User: The target is a DUF6314 domain-containing protein from Microbulbifer. What is its binding site like for this 71-residue minibinder?

Target: MVDQKKVIEALWSRLAKVTEFSFTASNSAGSATDWHGHGRGKVAVSRCGDLLLFEEEAQFTRSDGRTLPMRNRYRWGRLEDRVRLEHQRREDPVLLFELAPVTVHGLRQVTPHLCGADTYTADLLFHGSEIELIWAISGPRKAERLHYHYW

Starting binder: MKKEYVLDSNETTDAELEAMGEEASKHDEAFKKRFEEIKEAAKKGEGFGFPPLQAFVLLGYVQIMEKAAAQ

Co-folded model of the target and the binder:
């Protein structure tokens, strides 16, 4: 039996200590553009109550080797039985996922987001000092993936 | 003169993402077809704020507009 409170406490403590990240963007479905790539950068984490603000700055390397500066801001929220991930933008925040424990080191979205025939899912794994967040879009003719590593 | 692009999801609004997608759509039909699907998703409340969809628009825009400017 997974102790959800203990898993969330462990994840929250680890999230608060993140300083760096990397990610890979890919798709396996036919696309008009080749936007496979990877990014690496730093995270400035700040706390406001039961929220952690992730200010991410990175360089994104495209498949042709050229780089672009990249900036994102995410907001993590702690709840009793789950964590929330929101995209903190200039406009109102956008809820991305609520993730609940499924193993001692793993969380999964509570409800998949459905958009037309596509299913949007997220899985989070953490162990040691590393957190992995895997964001996927799955549909009849496409698979798009964003794989984050935080540490 | 080369344009310098930044993938700044913090400061890029949904309206700006939509405008970027519309402009890129003028240059690439396959991008346009996928972008129209994404616009339908945005209308249902999940929007351009989702990282895979936002990345598609931002990165697609950069790639397509760089290609168009090089011609």
């Amino acid at each position: 039996m997974v102790d959800q409170k203990k898993v969330i406490e462990a994840l929250w403590s680890r999230l608060a200590k993140v300083t760096e990240f990397s990610f890979t963007a890919s798709n396996s479905a036919g696309s008009a553009t080749d936007w496979h790539g990877h990014g690496r950068g730093k995270v400035a984490v700040s706390r406001c109550g039961d929220l952690l603000l992730f200010e991410e700055e990175a360089q994104f390397t495209r498949s042709d080797g050229r780089t672009l500066p990249m900036r994102n801001r995410y907001r993590w929220g702690r709840l009793e039985d789950r964590v929330r991930l929101e995209h903190q933008r200039r406009e109102d925040p956008v809820l991305l996922f609520e993730l609940a424990p499924v193993t001692v080191h793993g969380l999964r979205q509570v409800t998949p987001h459905l958009c037309g025939a596509d299913t949007y899912t997220a899985d989070l794994l953490f162990h040691g000092s590393e957190i992995e967040l895997i964001w996927a879009i799955s549909g009849p003719r496409k698979a798009e993936r964003l794989h984050y590593h935080y540490w | 003169m080369k344009k310098e692009y930044v993938l700044d999801s913090n400061e890029t609004t949904d309206a700006e993402l939509e405008a970027m997608g519309e402009e890129a759509s003028k240059h690439d039909e396959a991008f346009k077809k996928r972008f129209e699907e994404i616009k339908e998703a945005a209308k249902k409340g999940e929007g351009f704020g989702f990282p895979p969809l936002q990345a598609f628009v931002l990165l697609g825009y950069v790639q397509i507009m760089e290609k168009a400017a090089a011609q």

Expert: The site consists of strands rich in aromatic and aliphatic side chains, together with nearby loops and several arginines. The binder lays an extended loop along one strand and sets its third helix against the hydrophobic surface. The interfaces and binding changes discussed here are all computed, not measured.

User: Is the binder mutant F56H+L59V, in helix 3, a gain or a loss?

Expert: A predicted wash, so the starting design remains the running best. Binder Phe56 rests against target Trp35, which histidine only grazes. The smaller Val59 still reaches target Trp35 and Phe60 as leucine does, which may keep enough of that patch covered.

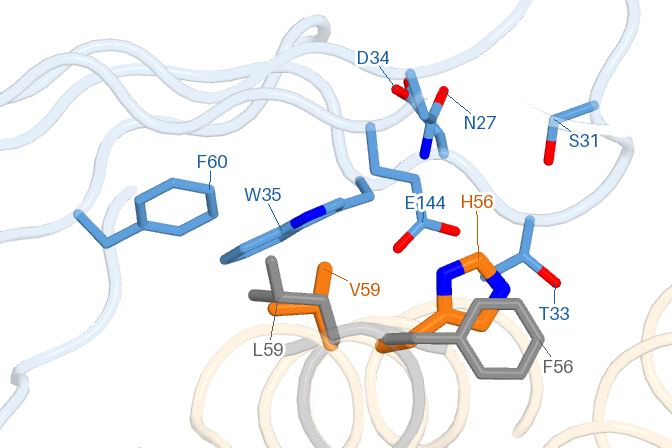
L59V and F56H near target Trp35 and Phe60, with old side chains gray, new ones orange and target residues blue. Only one of the repeated predictions is pictured each time, with dashes for its possible hydrogen bonds; the discussion ignores those that don't recur across predictions.

User: Can N10I+E11R, in the extended loop, be regarded as beneficial?

Expert: No, it is predicted to be inconsequential. Ile10 gives up asparagine's hydrogen bond to the backbone of target Arg73, and Arg11 loses glutamate's salt bridge to target Arg90. Both still bond to Arg90 through their backbones, which may explain the tolerance.

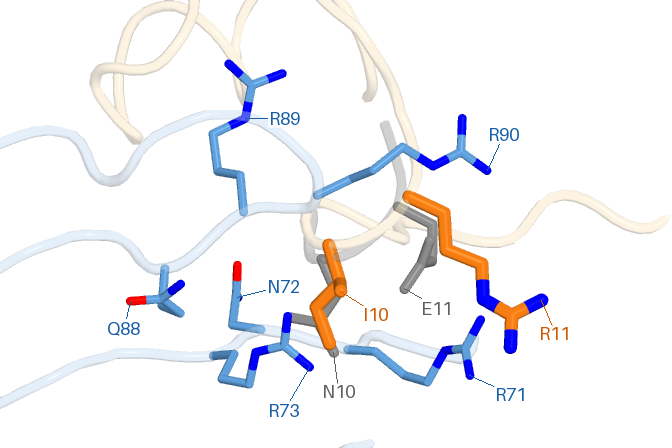
N10I and E11R beside target Arg71, Arg73 and Arg90.

User: Characterise the outcome of D14L+A30V+R34Y+E37L, across helices 1 and 2.

Expert: Impaired binding is predicted, and the mutant cannot be placed reliably. It removes two salt bridges, from binder Asp14 to target Arg89 and from binder Arg34 to target Asp118. Binder Ala30 and Glu37 have no stable contacts to lose. The missing bridges may matter, but no change is isolated.

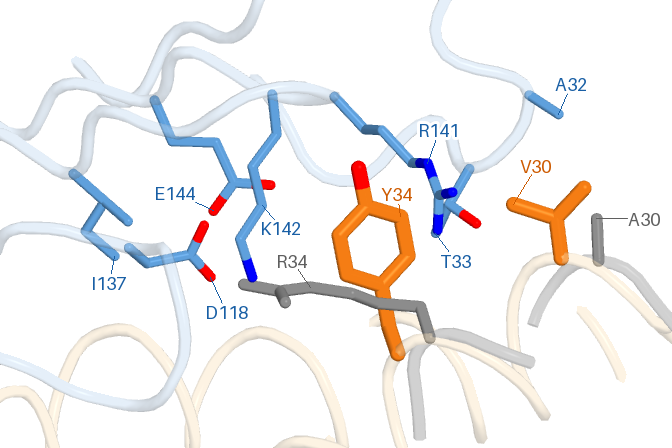
R34Y and A30V with target Asp118, Lys142 and Glu144.

User: Tag F50M+P51V, early in helix 3, as better, worse or a tie.

Expert: A computed tie. Met50 keeps phenylalanine's contacts with target Leu96, His113 and Tyr120 but misses Trp135. Val51 retains proline's partners, Trp135 among them, and adds target His87. One hydrophobic pair apparently stands in for the other.

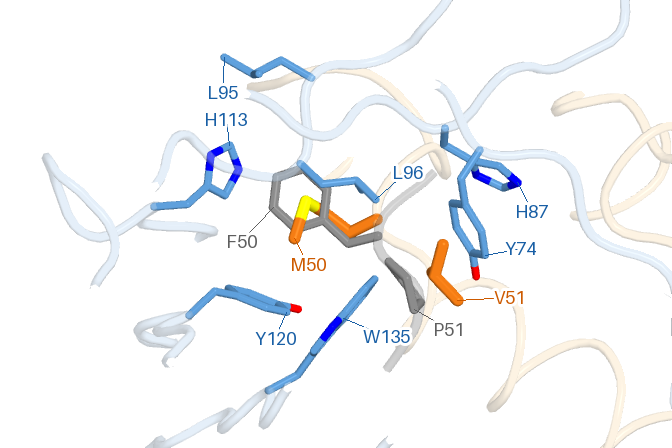
F50M and P51V among target Leu96, Tyr120 and Trp135.

User: Does Q54L, in the same helix, tend to improve or spoil binding?

Expert: Neither, as modelled. Glutamine and leucine both merely brush target His87 and Arg89, so the added hydrophobicity probably finds little to bury. Nearby, binder Phe50 exchanges target Leu96 and His113 for Phe97.

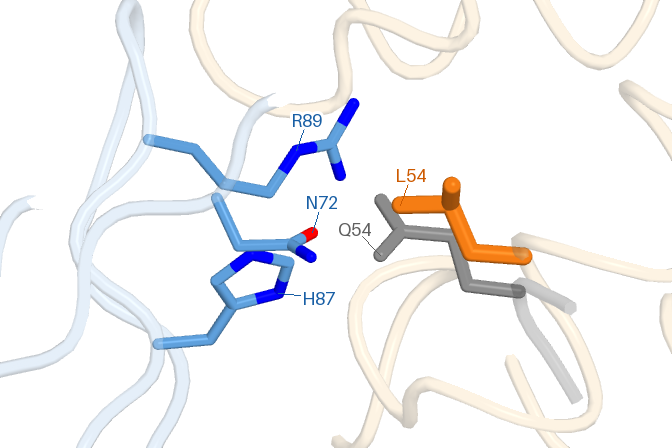
Q54L near target His87 and Arg89.

User: Evaluate the effect on affinity of Q63E, farther along helix 3.

Expert: There is no discernible effect on predicted affinity. Binder Gln63 skims target Thr33, Asp34 and Trp35, and glutamate skims only Thr33. In this pose, the position seems to have little at stake.

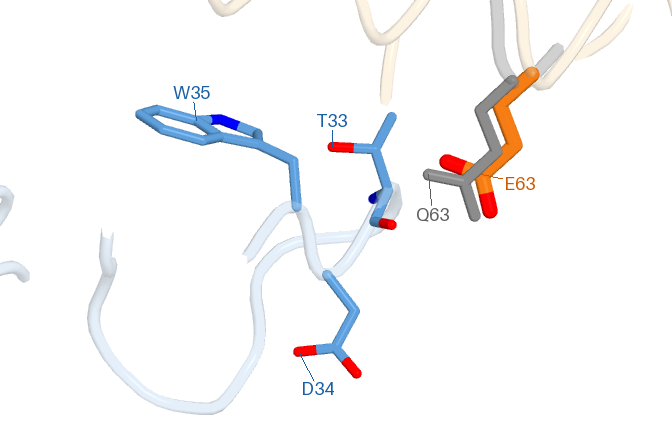
Q63E beside target Thr33, Asp34 and Trp35.

User: Is A41R+Q54G a gain or a loss?

Expert: Seemingly neither, by the prediction. In helix 2, Arg41 keeps alanine's contact with target Cys115 and adds a salt bridge to Asp118 and a hydrogen bond to Tyr120. Repulsion from target Lys142 could offset these, as could placing a flexible glycine, with no lasting target contact, in helix 3.

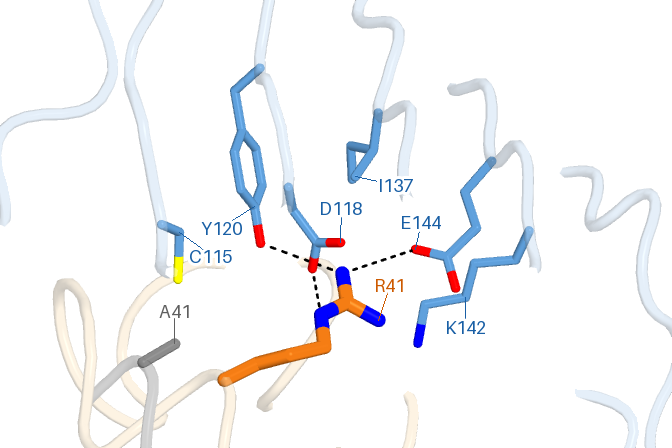
A41R with target Cys115, Asp118, Tyr120 and Lys142.

User: Can L7Q+F50W+P51L+L59I be considered beneficial?

Expert: No, it is predicted to be detrimental, with the binder's placement uncertain. All four original residues make hydrophobic contacts, with Leu7 in the extended loop lying against target Phe60, Leu68 and Met70. Polar glutamine may suit that patch poorly, or the enlarged residues may crowd helix 3.

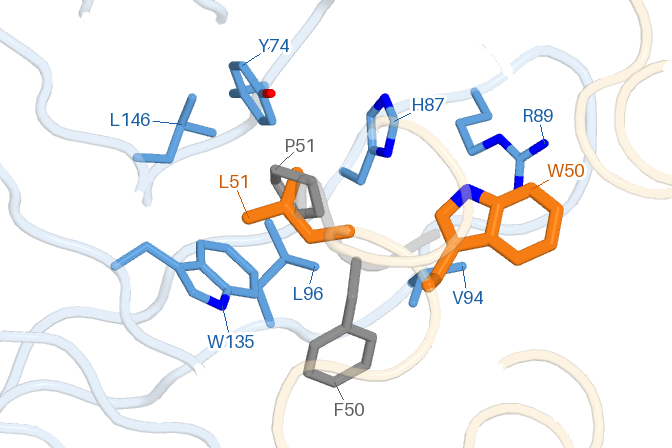
P51L and F50W, overlaid on the earlier design's pose, near target Tyr74, Leu96 and Trp135.

User: Characterise the outcome of N10S+D14Y+E46N+L53D.

Expert: Modelled binding is impaired, and no dependable pose emerges. Binder Asp14 loses the charge that pairs with target Arg89, while Leu53, which leans from helix 3 onto target Tyr120, becomes an acid that is costly to bury. Either could hurt, though the two loop changes cannot be separated from them.

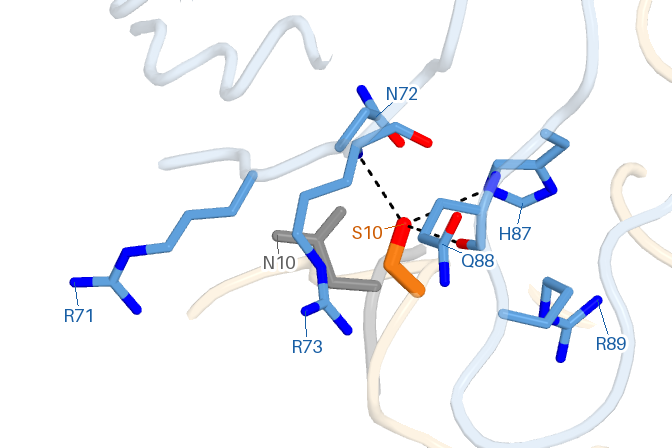
N10S near target Asn72, Arg73 and His87.

User: Is L17I+A30L+E37D+E66R, spanning all three helices, better, worse or a tie?

Expert: Worse in the prediction, with the new contacts unresolved. The first three positions have little or no contact beforehand, whereas binder Glu66 forms salt bridges with target Arg62 and Arg66. Reversing its charge plausibly turns attraction into repulsion.

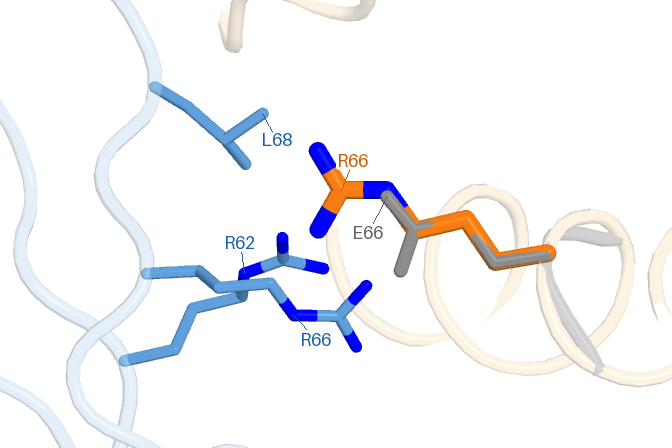
E66R, overlaid on the earlier design's pose, beside target Arg62 and Arg66.

User: Does R34W+A41Y+F50V+E66R improve or spoil binding?

Expert: It is expected to spoil it, and the pose is again uncertain. Besides repeating that charge reversal, it removes binder Arg34's salt bridge, adds bulk beside target Cys115 and shrinks the well-packed binder Phe50. Suspicion of E66R grows, without proof.

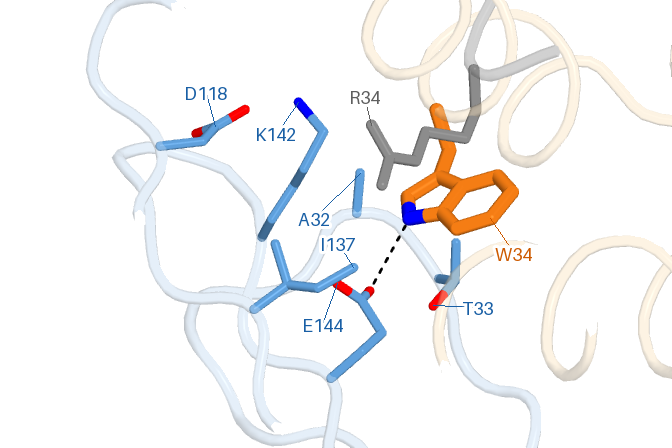
R34W near target Asp118, Ile137 and Lys142.

User: Evaluate the effect of N10S+R34E+F48P+P51F on affinity.

Expert: Predicted affinity increases, and this mutant replaces the starting design as the running best. The pose shifts. Ser10 keeps asparagine's contacts and adds hydrogen bonds to target His87 and the Gln88 backbone. Position 34 leaves target Asp118 and the like-charged Lys142 to bond with Ser31 and the Ala32 backbone.

In helix 3, Pro48 settles on target Tyr120, whereas phenylalanine only grazes Arg89. Phe51 keeps target Tyr74 and Trp135, suitable partners for an aromatic ring, and trades Leu96 for Leu146. The credit belongs to the set.

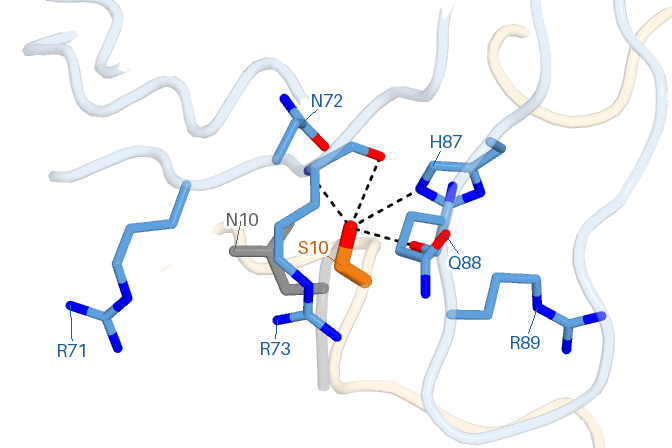
N10S with target Asn72, Arg73, His87 and Gln88.

User: On that background, is P52F a gain or a loss?

Expert: A predicted gain, and it is carried forward. Binder Pro52 touches target Trp35 and Ile137. Phenylalanine keeps both and also reaches Tyr120, Trp135 and Leu146, probably filling hydrophobic space that proline leaves open. Binder Pro48 also picks up target Leu96 and His113.

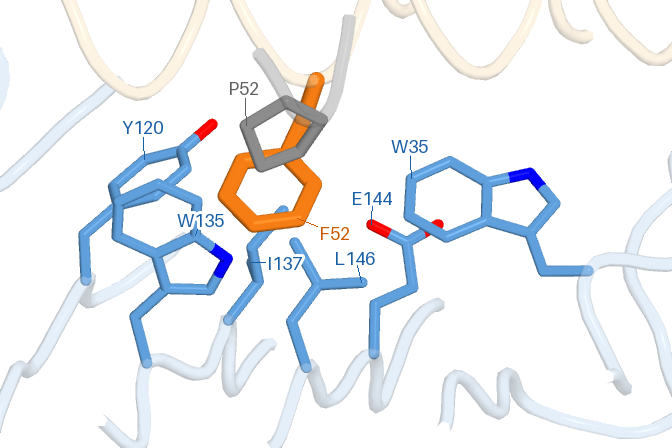
P52F among target Trp35, Tyr120, Trp135, Ile137 and Leu146.

User: Can E11W+D14E+F51D+Q63R be regarded as beneficial?

Expert: No, it is predicted to be severely detrimental. Asp51 bonds to target His87 but loses phenylalanine's contact with Tyr74 and puts a charge against Leu96 and Trp135, probably at a high cost in shed water. Trp11 forfeits salt bridges to target Arg73 and Arg90, and Arg63 loses glutamine's hold on target Asp34. Glu14 preserves the bridge to target Arg89. Several losses may add up.

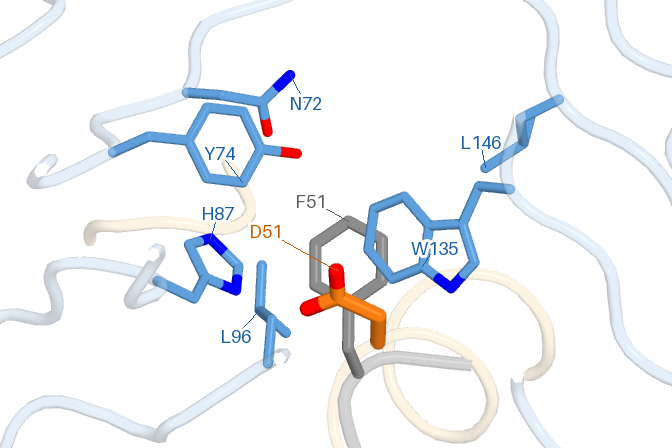
F51D among target Tyr74, His87, Leu96 and Trp135.

User: Characterise the outcome of Y5F+G49A.

Expert: Computed binding is essentially unchanged, so neither is kept. With or without its hydroxyl, the ring at loop position 5 hardly meets target Leu68 and Pro69. Ala49 sits more snugly on target Tyr120 than glycine does, but one methyl group apparently adds little.

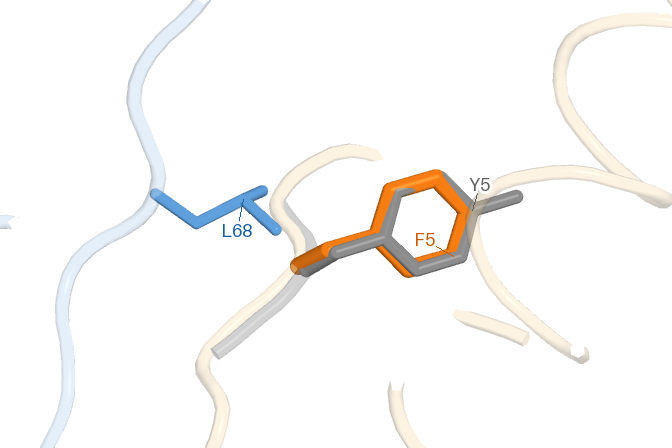
Y5F beside target Leu68.

User: Tag Q63V as better, worse or a tie.

Expert: Worse, as modelled. In the running best, binder Gln63 lies against target Asp34 and hydrogen-bonds to its backbone. Valine cannot make that bond and only brushes target Arg62. The starting pose lacks the bond, which may be why Q63E is tolerated there.

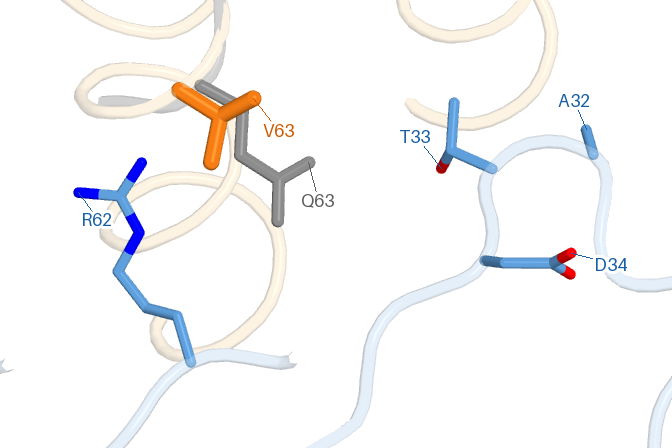
Q63V near target Asp34 and Arg62.

User: Does F56H, now on its own, improve or spoil binding?

Expert: It seems to do neither in the prediction. Binder Phe56 contacts target Thr33, while histidine instead hydrogen-bonds to Trp35 and Glu144. New polar bonds may only repay the cost of taking those groups out of water. Phenylalanine stays.

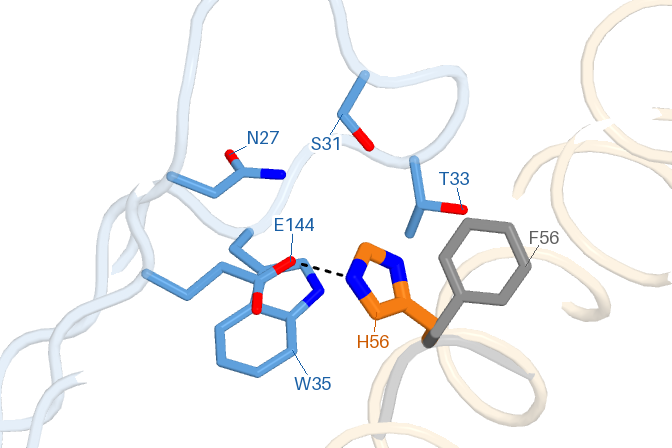
F56H with target Thr33, Trp35 and Glu144.

User: Evaluate the effect of E46N+L59F on affinity.

Expert: Computed affinity increases, making this the running best. Phe59 keeps leucine's contacts with target Trp35 and Phe60 and extends to Leu68 and Met70. In the loop before helix 3, Asn46 loses a backbone hydrogen bond to target His113 and makes only glancing contacts. The ring's broader coverage is the likelier cause, though it is not tested alone.

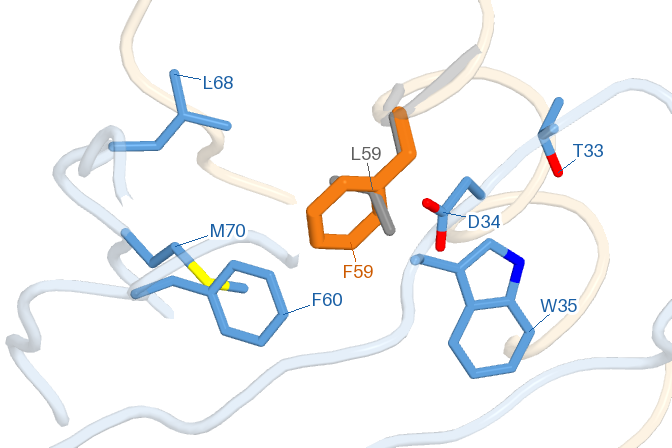
L59F among target Trp35, Phe60, Leu68 and Met70.

User: Is K44M, in that same loop, a gain or a loss?

Expert: A large predicted loss, so lysine stays. Binder Lys44 rests on target Val94, despite the positive Arg89 nearby. Methionine instead lies loosely by target Leu114 and Cys115, and hydrogen bonds from binder Ser10 to target Asn72 and from binder Glu34 to target Ser31 disappear. That suggests a wider rearrangement, but the contacts do not fully explain so large a drop.

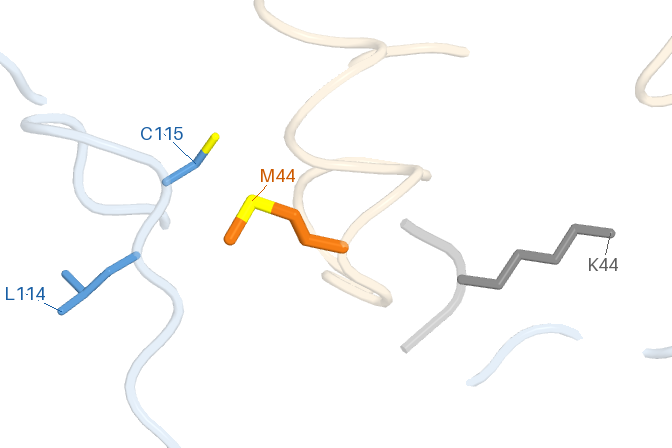
K44M, with the old binder overlaid on the new pose, near target Leu114 and Cys115.

User: Which design is best overall?

Expert: The one carrying N10S+R34E+E46N+F48P+P51F+P52F+L59F. It is predicted to bind far better than the start, with a confidently modelled interface.

Its sequence: MKKEYVLDSSETTDAELEAMGEEASKHDEAFKKEFEEIKEAAKKGNGPGFFFLQAFVLFGYVQIMEKAAAQ

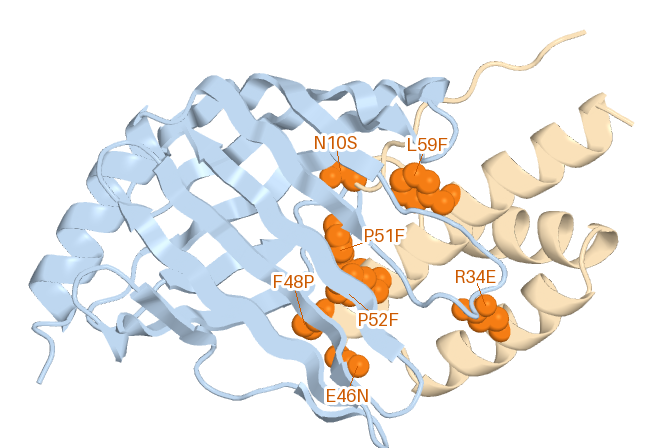
The whole final complex, with the target pale blue, the binder pale orange and side chains that differ from the start as orange spheres.

User: What does this target want from a binder?

Expert: The predictions favor large aromatic side chains along helix 3: Phe51 against target Tyr74 and Trp135, Phe52 among Trp35, Tyr120 and Trp135, and Phe59 over Phe60, Leu68 and Met70. Only Phe52 shows its benefit as a single change. Compact Pro48 extends the packing to target Leu96 and His113.

Around that core, they favor polar anchors. Binder residues 7 to 10 pair with the target's backbone, with small Ser10 adding side-chain hydrogen bonds. Acids at binder positions 11, 14 and 66 meet target arginines, although the one at 11 is replaceable in the starting design. Binder Glu34 and Gln63 bond to the target loop running from Ser31 to Asp34.

They argue against methionine for Lys44 and valine for Gln63. Less certainly, since the evidence comes from combined changes, they discourage acids at hydrophobic positions 51 and 53 and a positive charge at 66. Extra polar contacts at 41 or 56 bring no predicted gain, so the better prospect is to fill the hydrophobic surface while keeping the existing anchors.